# Mutations in a minibinder designed against MgrA

MgrA is a helix-turn-helix transcriptional regulator from Staphylococcus aureus. The site considered here is largely helical, with nonpolar side chains lying among charged ones, many of them arginines. All structures and effects on binding are computed, not measured.

Target sequence: MTNSFDVSDYQRYAQAARLVARTHIKLVEALDAELAAFDISTAQYAVMAALVAGRAHTAAQICHELSYDSGAMTRMLDRLAHKDLLLRKRSLDDRRTVLVELTAHGQALYPAMLARTNLVLRQFFTRYEGDELETLAALLQKTAIS

Starting binder (80 residues): DEDFEDVISLLRRQYAKAERFYRETENPEIRRGYERLIRRIERVLEKAERVGPGDPLYINALDPFLFDVFLELQELRALD

The two are predicted to dock like this:
Amino acid sequence: MTNSFDVSDYQRYAQAARLVARTHIKLVEALDAELAAFDISTAQYAVMAALVAGRAHTAAQICHELSYDSGAMTRMLDRLAHKDLLLRKRSLDDRRTVLVELTAHGQALYPAMLARTNLVLRQFFTRYEGDELETLAALLQKTAIS
Amino acid sequence: DEDFEDVISLLRRQYAKAERFYRETENPEIRRGYERLIRRIERVLEKAERVGPGDPLYINALDPFLFDVFLELQELRALD
Repeated sequence: MTNSFDVSDYQRYAQAARLVARTHIKLVEALDAELAAFDISTAQYAVMAALVAGRAHTAAQICHELSYDSGAMTRMLDRLAHKDLLLRKRSLDDRRTVLVELTAHGQALYPAMLARTNLVLRQFFTRYEGDELETLAALLQKTAIS
Repeated sequence: DEDFEDVISLLRRQYAKAERFYRETENPEIRRGYERLIRRIERVLEKAERVGPGDPLYINALDPFLFDVFLELQELRALD
């Protein structure tokens, strides 16, 4: 049984949770501000990045890669298709498989999106010295994977 | 004080974005979502101005609310 009301532990845990949440909010806000020029959100950009990186080729794979609920992913893909940034087609061999790829327009815009988001990431993370960033990542991974 | 001002500043930024997206969206269901979110933020900001930074328990409650607002706004925007 975990004693969840030890005042000093509660304060330490609450502070860590606050810092993680506020850091995430500030990073996403900075990314969204740069991506506004393309009328997309950080979440929508992540879909395009997964396709460009070759980490996903189907709607199901994108859903898995980004840990999104399938209904939300379907609506997000609808929005990106409406903006002419990606297209979907059903596999002729398996009707349940929805193939996803960037349009020519999406491909043409992606390098500029990448350049802007890379600037945000550099500004956000170059403040860490030595192996601090690797240490931070290792510590966060204890909760993100296990 | 600085923690309180930071959370209030972040809440006000979410409010400003929600208000803008409310006006811009062409999707009635999403617009209703923004409207509900705007009203929630307004009520909390009003209370925060009355209570101020002097109540640590209240300040601690603002952070979960801020994160909840942020997540809802991200979801609405992604579906807009």

Binder helices 1 and 3 face the site. Each candidate is built from and compared with the reference, the best design so far. Residues belong to the binder unless marked as the target's.

## D3E, V7I, F70P, Q74K

With these mutations, predicted affinity falls sharply, and no reliable complex emerges. In the reference, D3 pairs with target R18, F70 rests against target H24, I25 and V28, and V7 and Q74 only graze the site. Proline removes the ring and probably distorts helix 3, though its effect is not isolated.

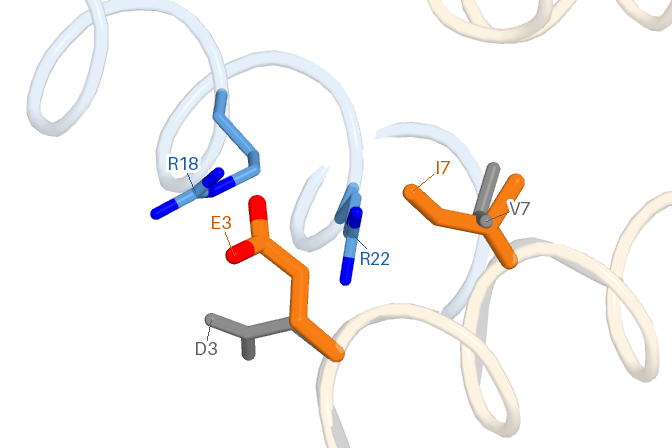
D3E and V7I overlaid on the reference pose near target R18 and R22, with old side chains gray, new ones orange and target residues blue. These views use one predicted model apiece and draw its polar contacts as dashes; the description keeps to bonds found in a majority of the models.

## D6E, F67Q

This candidate is a better predicted binder and becomes the reference. The longer E6 keeps the salt bridges to target R22 and K26. Q67 retains contact with target A21 but gives up the phenylalanine's contacts with target H24 and I25. These changes do not explain the gain.

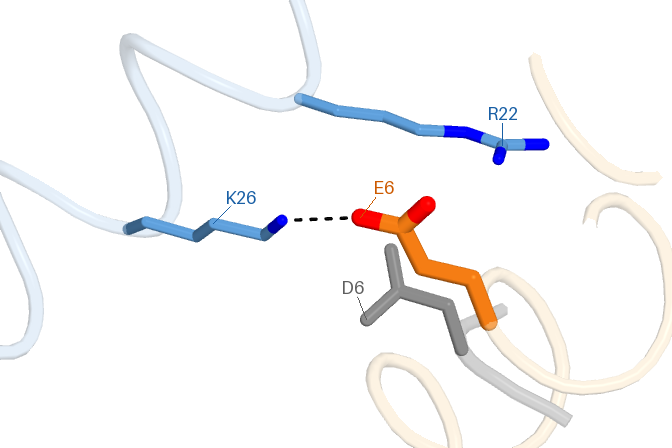
D6E with target R22 and K26.

## D3T, R13Y, F70L, L79F

Computed binding goes down steeply, leaving the binder's placement uncertain. D3T removes the charge that paired with target R18 and R22, and R13Y the charge that paired with target E29. F70 becomes smaller, while L79, beside target R75, becomes bulkier. The lost salt bridges plausibly contribute.

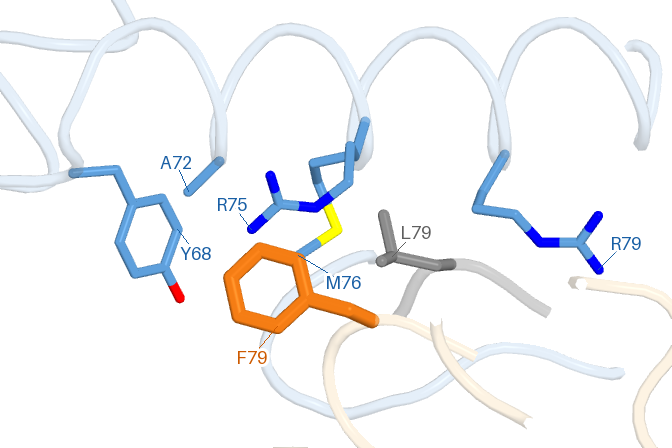
L79F with target Y68, A72, R75, M76 and R79.

## D63P, D80E

The calculation disfavors this pair. P63, in helix 3, still touches target R18 but cannot form the aspartate's salt bridges to target R18 and R22. The bonds from D3's backbone contact and E6's salt bridge to target R22 also disappear, as does R77's pairing with target D39. E80 preserves the backbone hydrogen bond to target R79, making D63P the likelier cause.

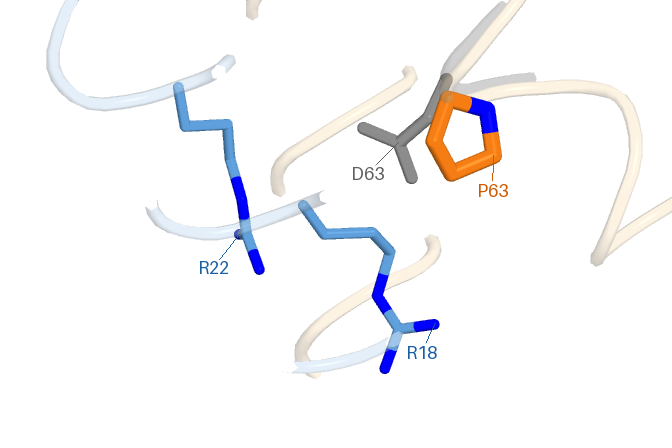
D63P with target R18 and R22.

## K17I, I59L, L79Y

Predicted affinity rises, and all three mutations are carried forward. Y79 lies against target A72, R75 and M76, whereas leucine met only R75 and made a backbone hydrogen bond to target R79. I17 trades a salt bridge with target E29 for nonpolar contact, and position 59 stays off the interface. Nearby, R77 exchanges its salt bridge for hydrogen bonds to target I40 and Q44. The ring's broader coverage may account for the gain, but it is not tested alone.

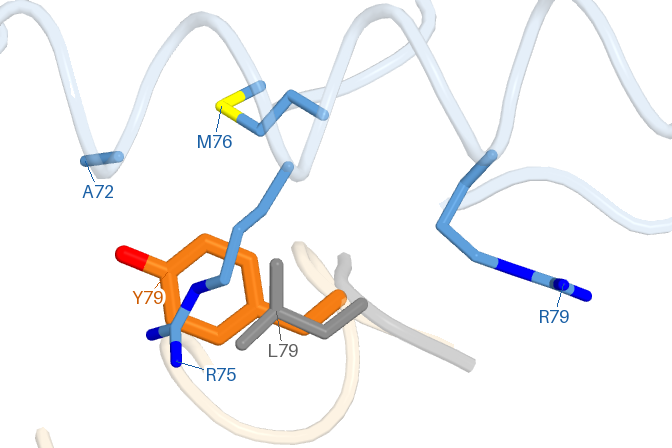
L79Y with target A72, R75, M76 and R79.

## N60D, F70S, Q74R

This candidate is a poorer predicted binder. The small, polar S70 reaches only target I25, losing target H24 and V28. R74 hydrogen-bonds to target H24 in place of glutamine's bond to target D32. Position 60 makes no lasting contact in either form.

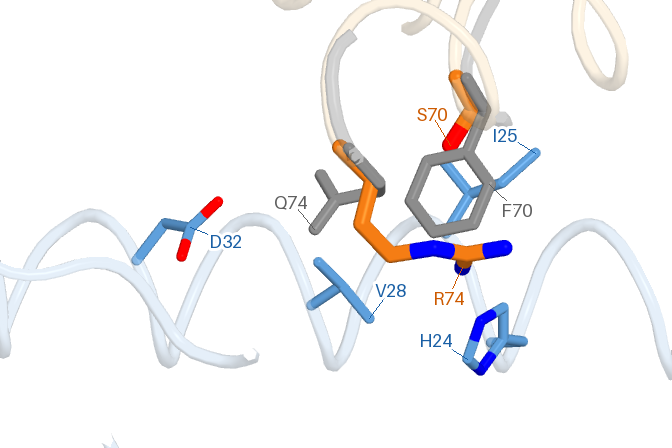
F70S and Q74R with target H24, I25, V28 and D32.

## D3W, L10E, R13N, F70W

The predicted effect is strongly negative, and the complex cannot be modelled with confidence. D3 and R13 lose the charges that paired with target R22 and E29. An acid replaces L10, which lay along target R22 and K26, and the larger W70 may crowd target H24, I25 and V28. Any of these could contribute.

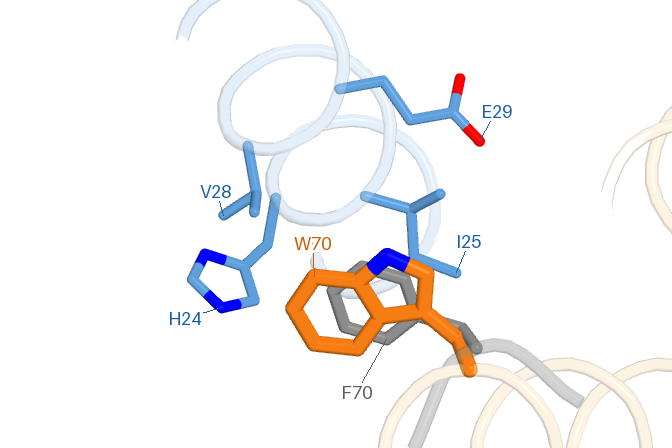
F70W with target H24, I25, V28 and E29.

## I30L, Q74R

Computed binding is essentially unchanged, and the reference stays. R74 gives up the hydrogen bond to target D32 and only brushes target H24, A43 and Y68. L30, in helix 2, gains a faint contact with target R75. The bond to target D32 therefore seems dispensable here.

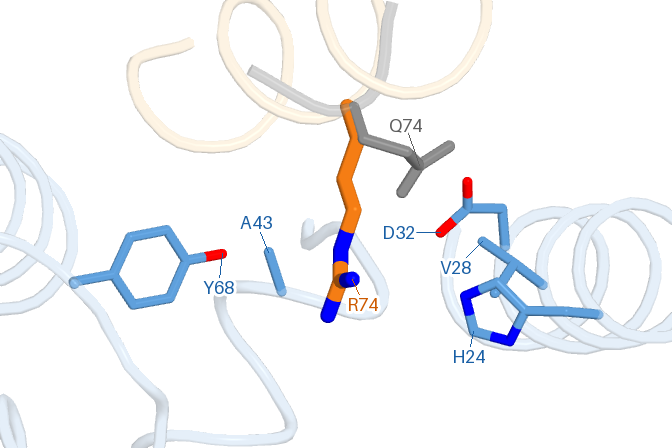
Q74R with target H24, V28, D32, A43 and Y68.

## F70S, Q74R

Predicted affinity falls. S70 again keeps only target I25, and R74 skims target H24 and Y68. The earlier decline thus recurs without N60D. Since Q74R was tolerated alongside I30L, the comparison points to the loss of the F70 ring, which suits this largely nonpolar patch.

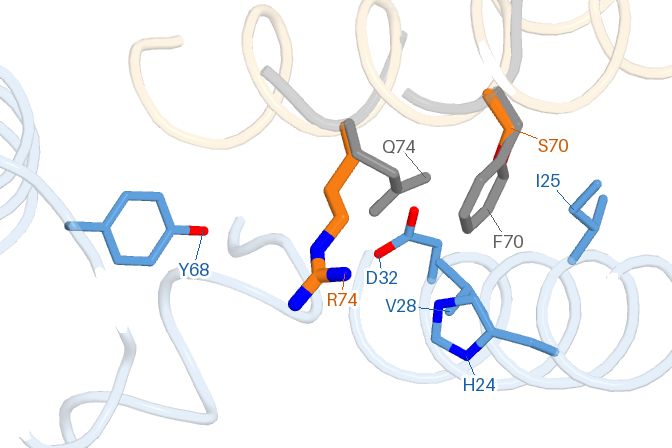
F70S and Q74R with target H24, I25, V28, D32 and Y68.

## F21Y, I30L, N60D, E75K

The calculation favors this set, which becomes the reference. Y21 grazes target A36 as phenylalanine did, L30 lightly meets target R75, and positions 60 and 75 have no persistent partner. R77 loses its hydrogen bonds to target I40 and Q44. The contacts offer no clear reason for the improvement.

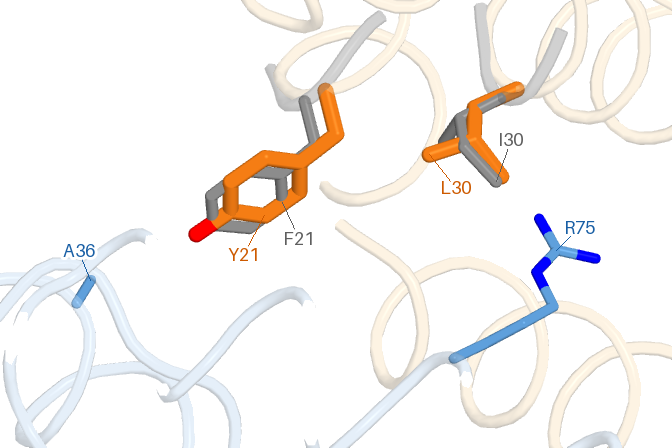
F21Y and I30L with target A36 and R75.

## R13N, D63W, Q67V

Computed binding goes down substantially. N13 keeps only a hydrogen bond to target E29 where arginine formed a salt bridge, and V67 scarcely reaches target A21. W63 still touches target R18 but loses the salt bridge to target R22, which also parts from D3 and L10. A new pairing of D60 with target R18 apparently cannot compensate. As with D63P, removing this acid accompanies weaker contact around target R22.

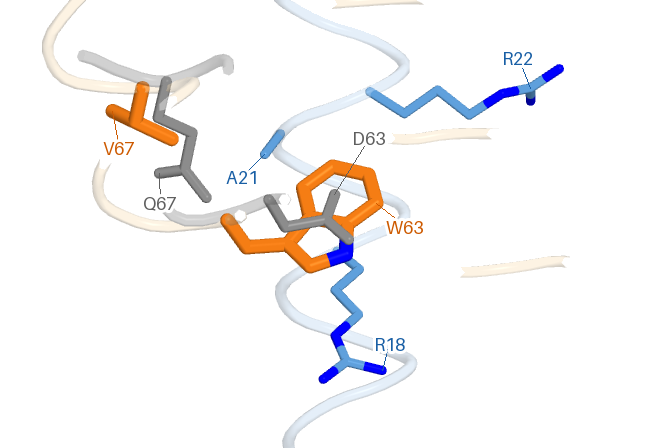
D63W and Q67V with target R18, A21 and R22.

## Q14N, L30I, Q67E, F70G

This candidate is a much poorer predicted binder, with no dependable binding mode. Glycine removes the side chain covering target H24, I25 and V28 and tends to loosen helices. N14 may be too short for glutamine's hydrogen bond to target E29, E67 puts a charge beside target A21, and position 30 reverts. F70G is a plausible cause, given the serine results.

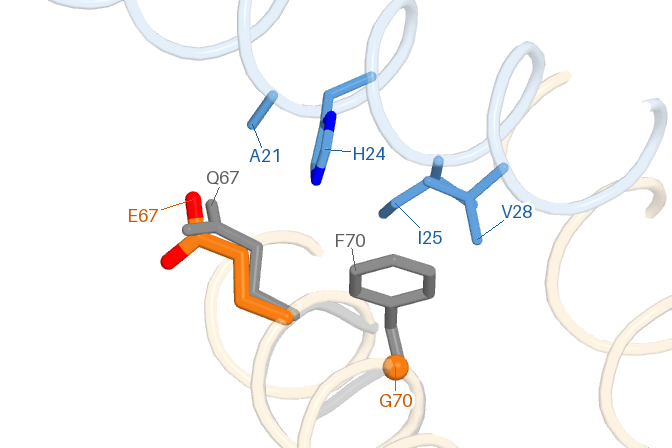
F70G and Q67E overlaid on the reference pose near target A21, H24, I25 and V28.

## V7L, F70L, Y79P

Predicted affinity drops markedly, and the binder's position is unresolved. V7 only skirted target R22, but the other mutations remove rings from two patches: target H24, I25 and V28, and target A72, R75 and M76. Proline may also disturb the end of helix 3.

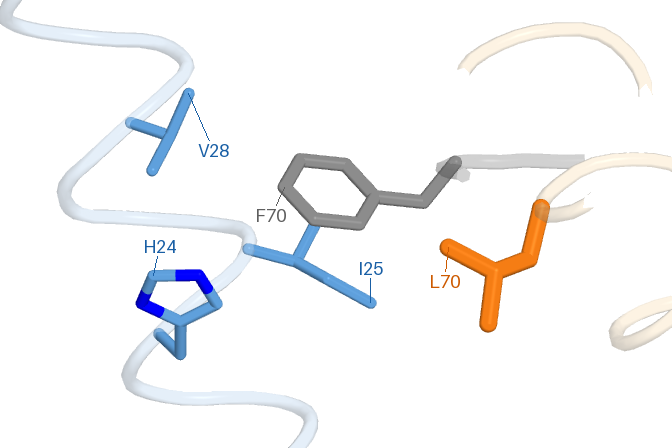
F70L overlaid on the reference pose near target H24, I25 and V28.

## D3E, E29K, D63G, R77I

These mutations are heavily disfavored by the calculation, which finds no trustworthy arrangement. E29K places a positive charge where the binder's glutamate paired with target R75. D63G deletes an acid facing target R22, D3E lengthens another, and R77I alters the residue against target S41. Poorer charge matching is a reasonable inference.

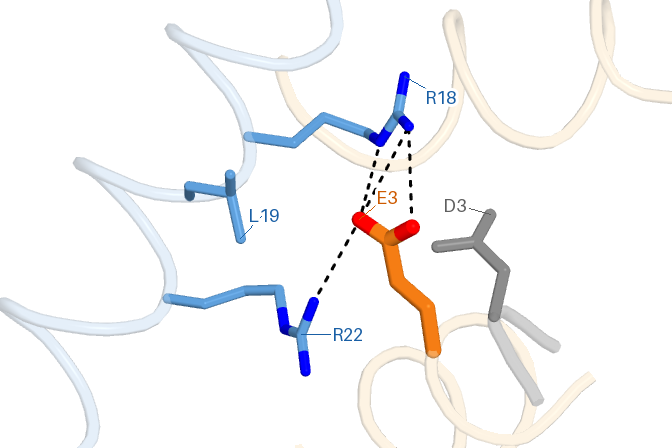
D3E with target R18, L19 and R22.

## D3A, Q74M, A78L

The predicted effect is large and negative, with no credible complex. A3 cannot pair with target R22, nor can M74 replace glutamine's hydrogen bond to target D32. A78 sat against target M76 with a backbone hydrogen bond to target Q44, so leucine may be too bulky there.

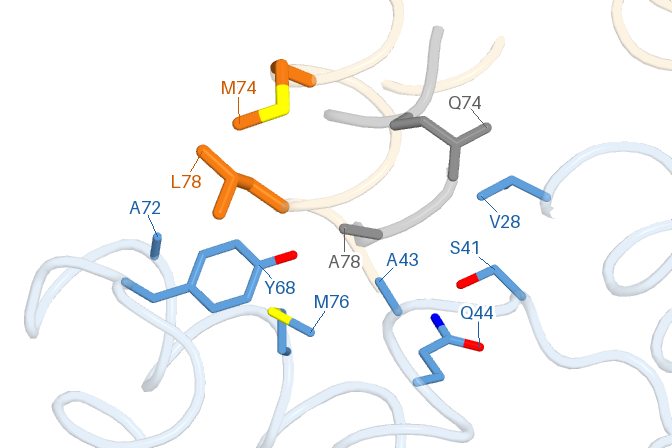
A78L and Q74M overlaid on the reference pose near target V28, S41, A43, Q44, Y68, A72 and M76.

## L10R, F70I, Y79L

Computed binding goes far down, and the docking is uncertain. R10 brings a positive charge to where leucine lay against target R22 and K26, probably causing repulsion. Aliphatic side chains also replace the F70 and Y79 rings, which may cover their patches less fully.

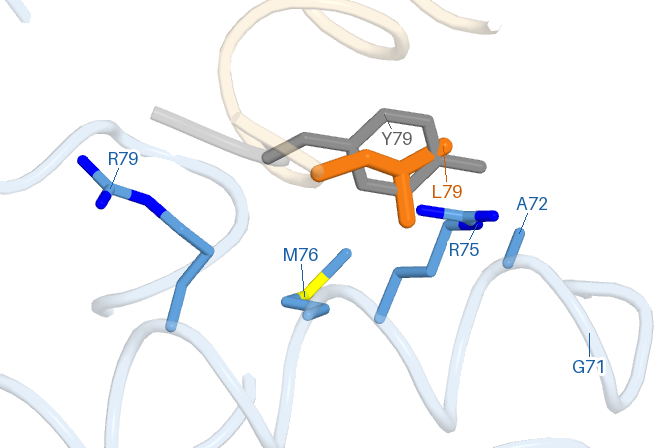
Y79L with target G71, A72, R75, M76 and R79.

## Final design

The best design carries D6E, K17I, F21Y, I30L, I59L, N60D, F67Q, E75K and L79Y. It is a far better predicted binder than the start, with a confidently modelled interface.

Final sequence: DEDFEEVISLLRRQYAIAERYYRETENPELRRGYERLIRRIERVLEKAERVGPGDPLYLDALDPFLQDVFLELQKLRAYD

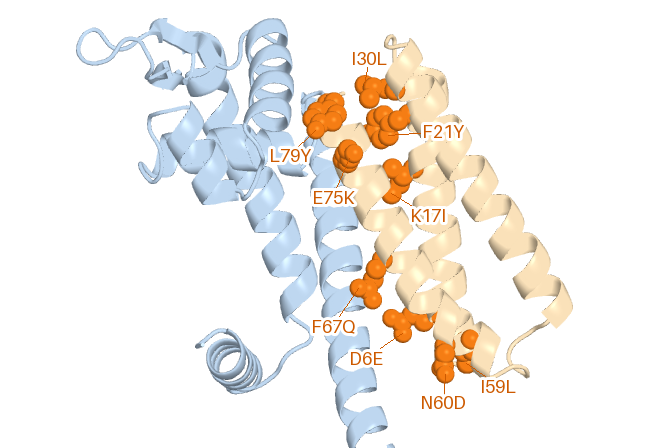
The final complex, with the target pale blue, the binder pale orange and side chains that differ from the start as orange spheres.

## What the predictions favor against MgrA

The predictions favor a nonpolar center, with F70 over target H24, I25 and V28, L66 beside target I25, and L10 along target R22 and K26. Every candidate replacing F70 fares worse, although always with other mutations present. At the end of helix 3, the preferred arrangement is a small A78 and an aromatic Y79 against target A72, R75 and M76.

Around this center, complementary charges are favored: acids at 3, 6 and 63 for target R22 and K26, the binder's E29 for target R75, and R13, supported by Q14, for target E29. Positions 17, 67 and 74 appear more tolerant. The calculations argue against removing the acids around target R22, charging position 10, shrinking F70, or placing proline or glycine in helix 3.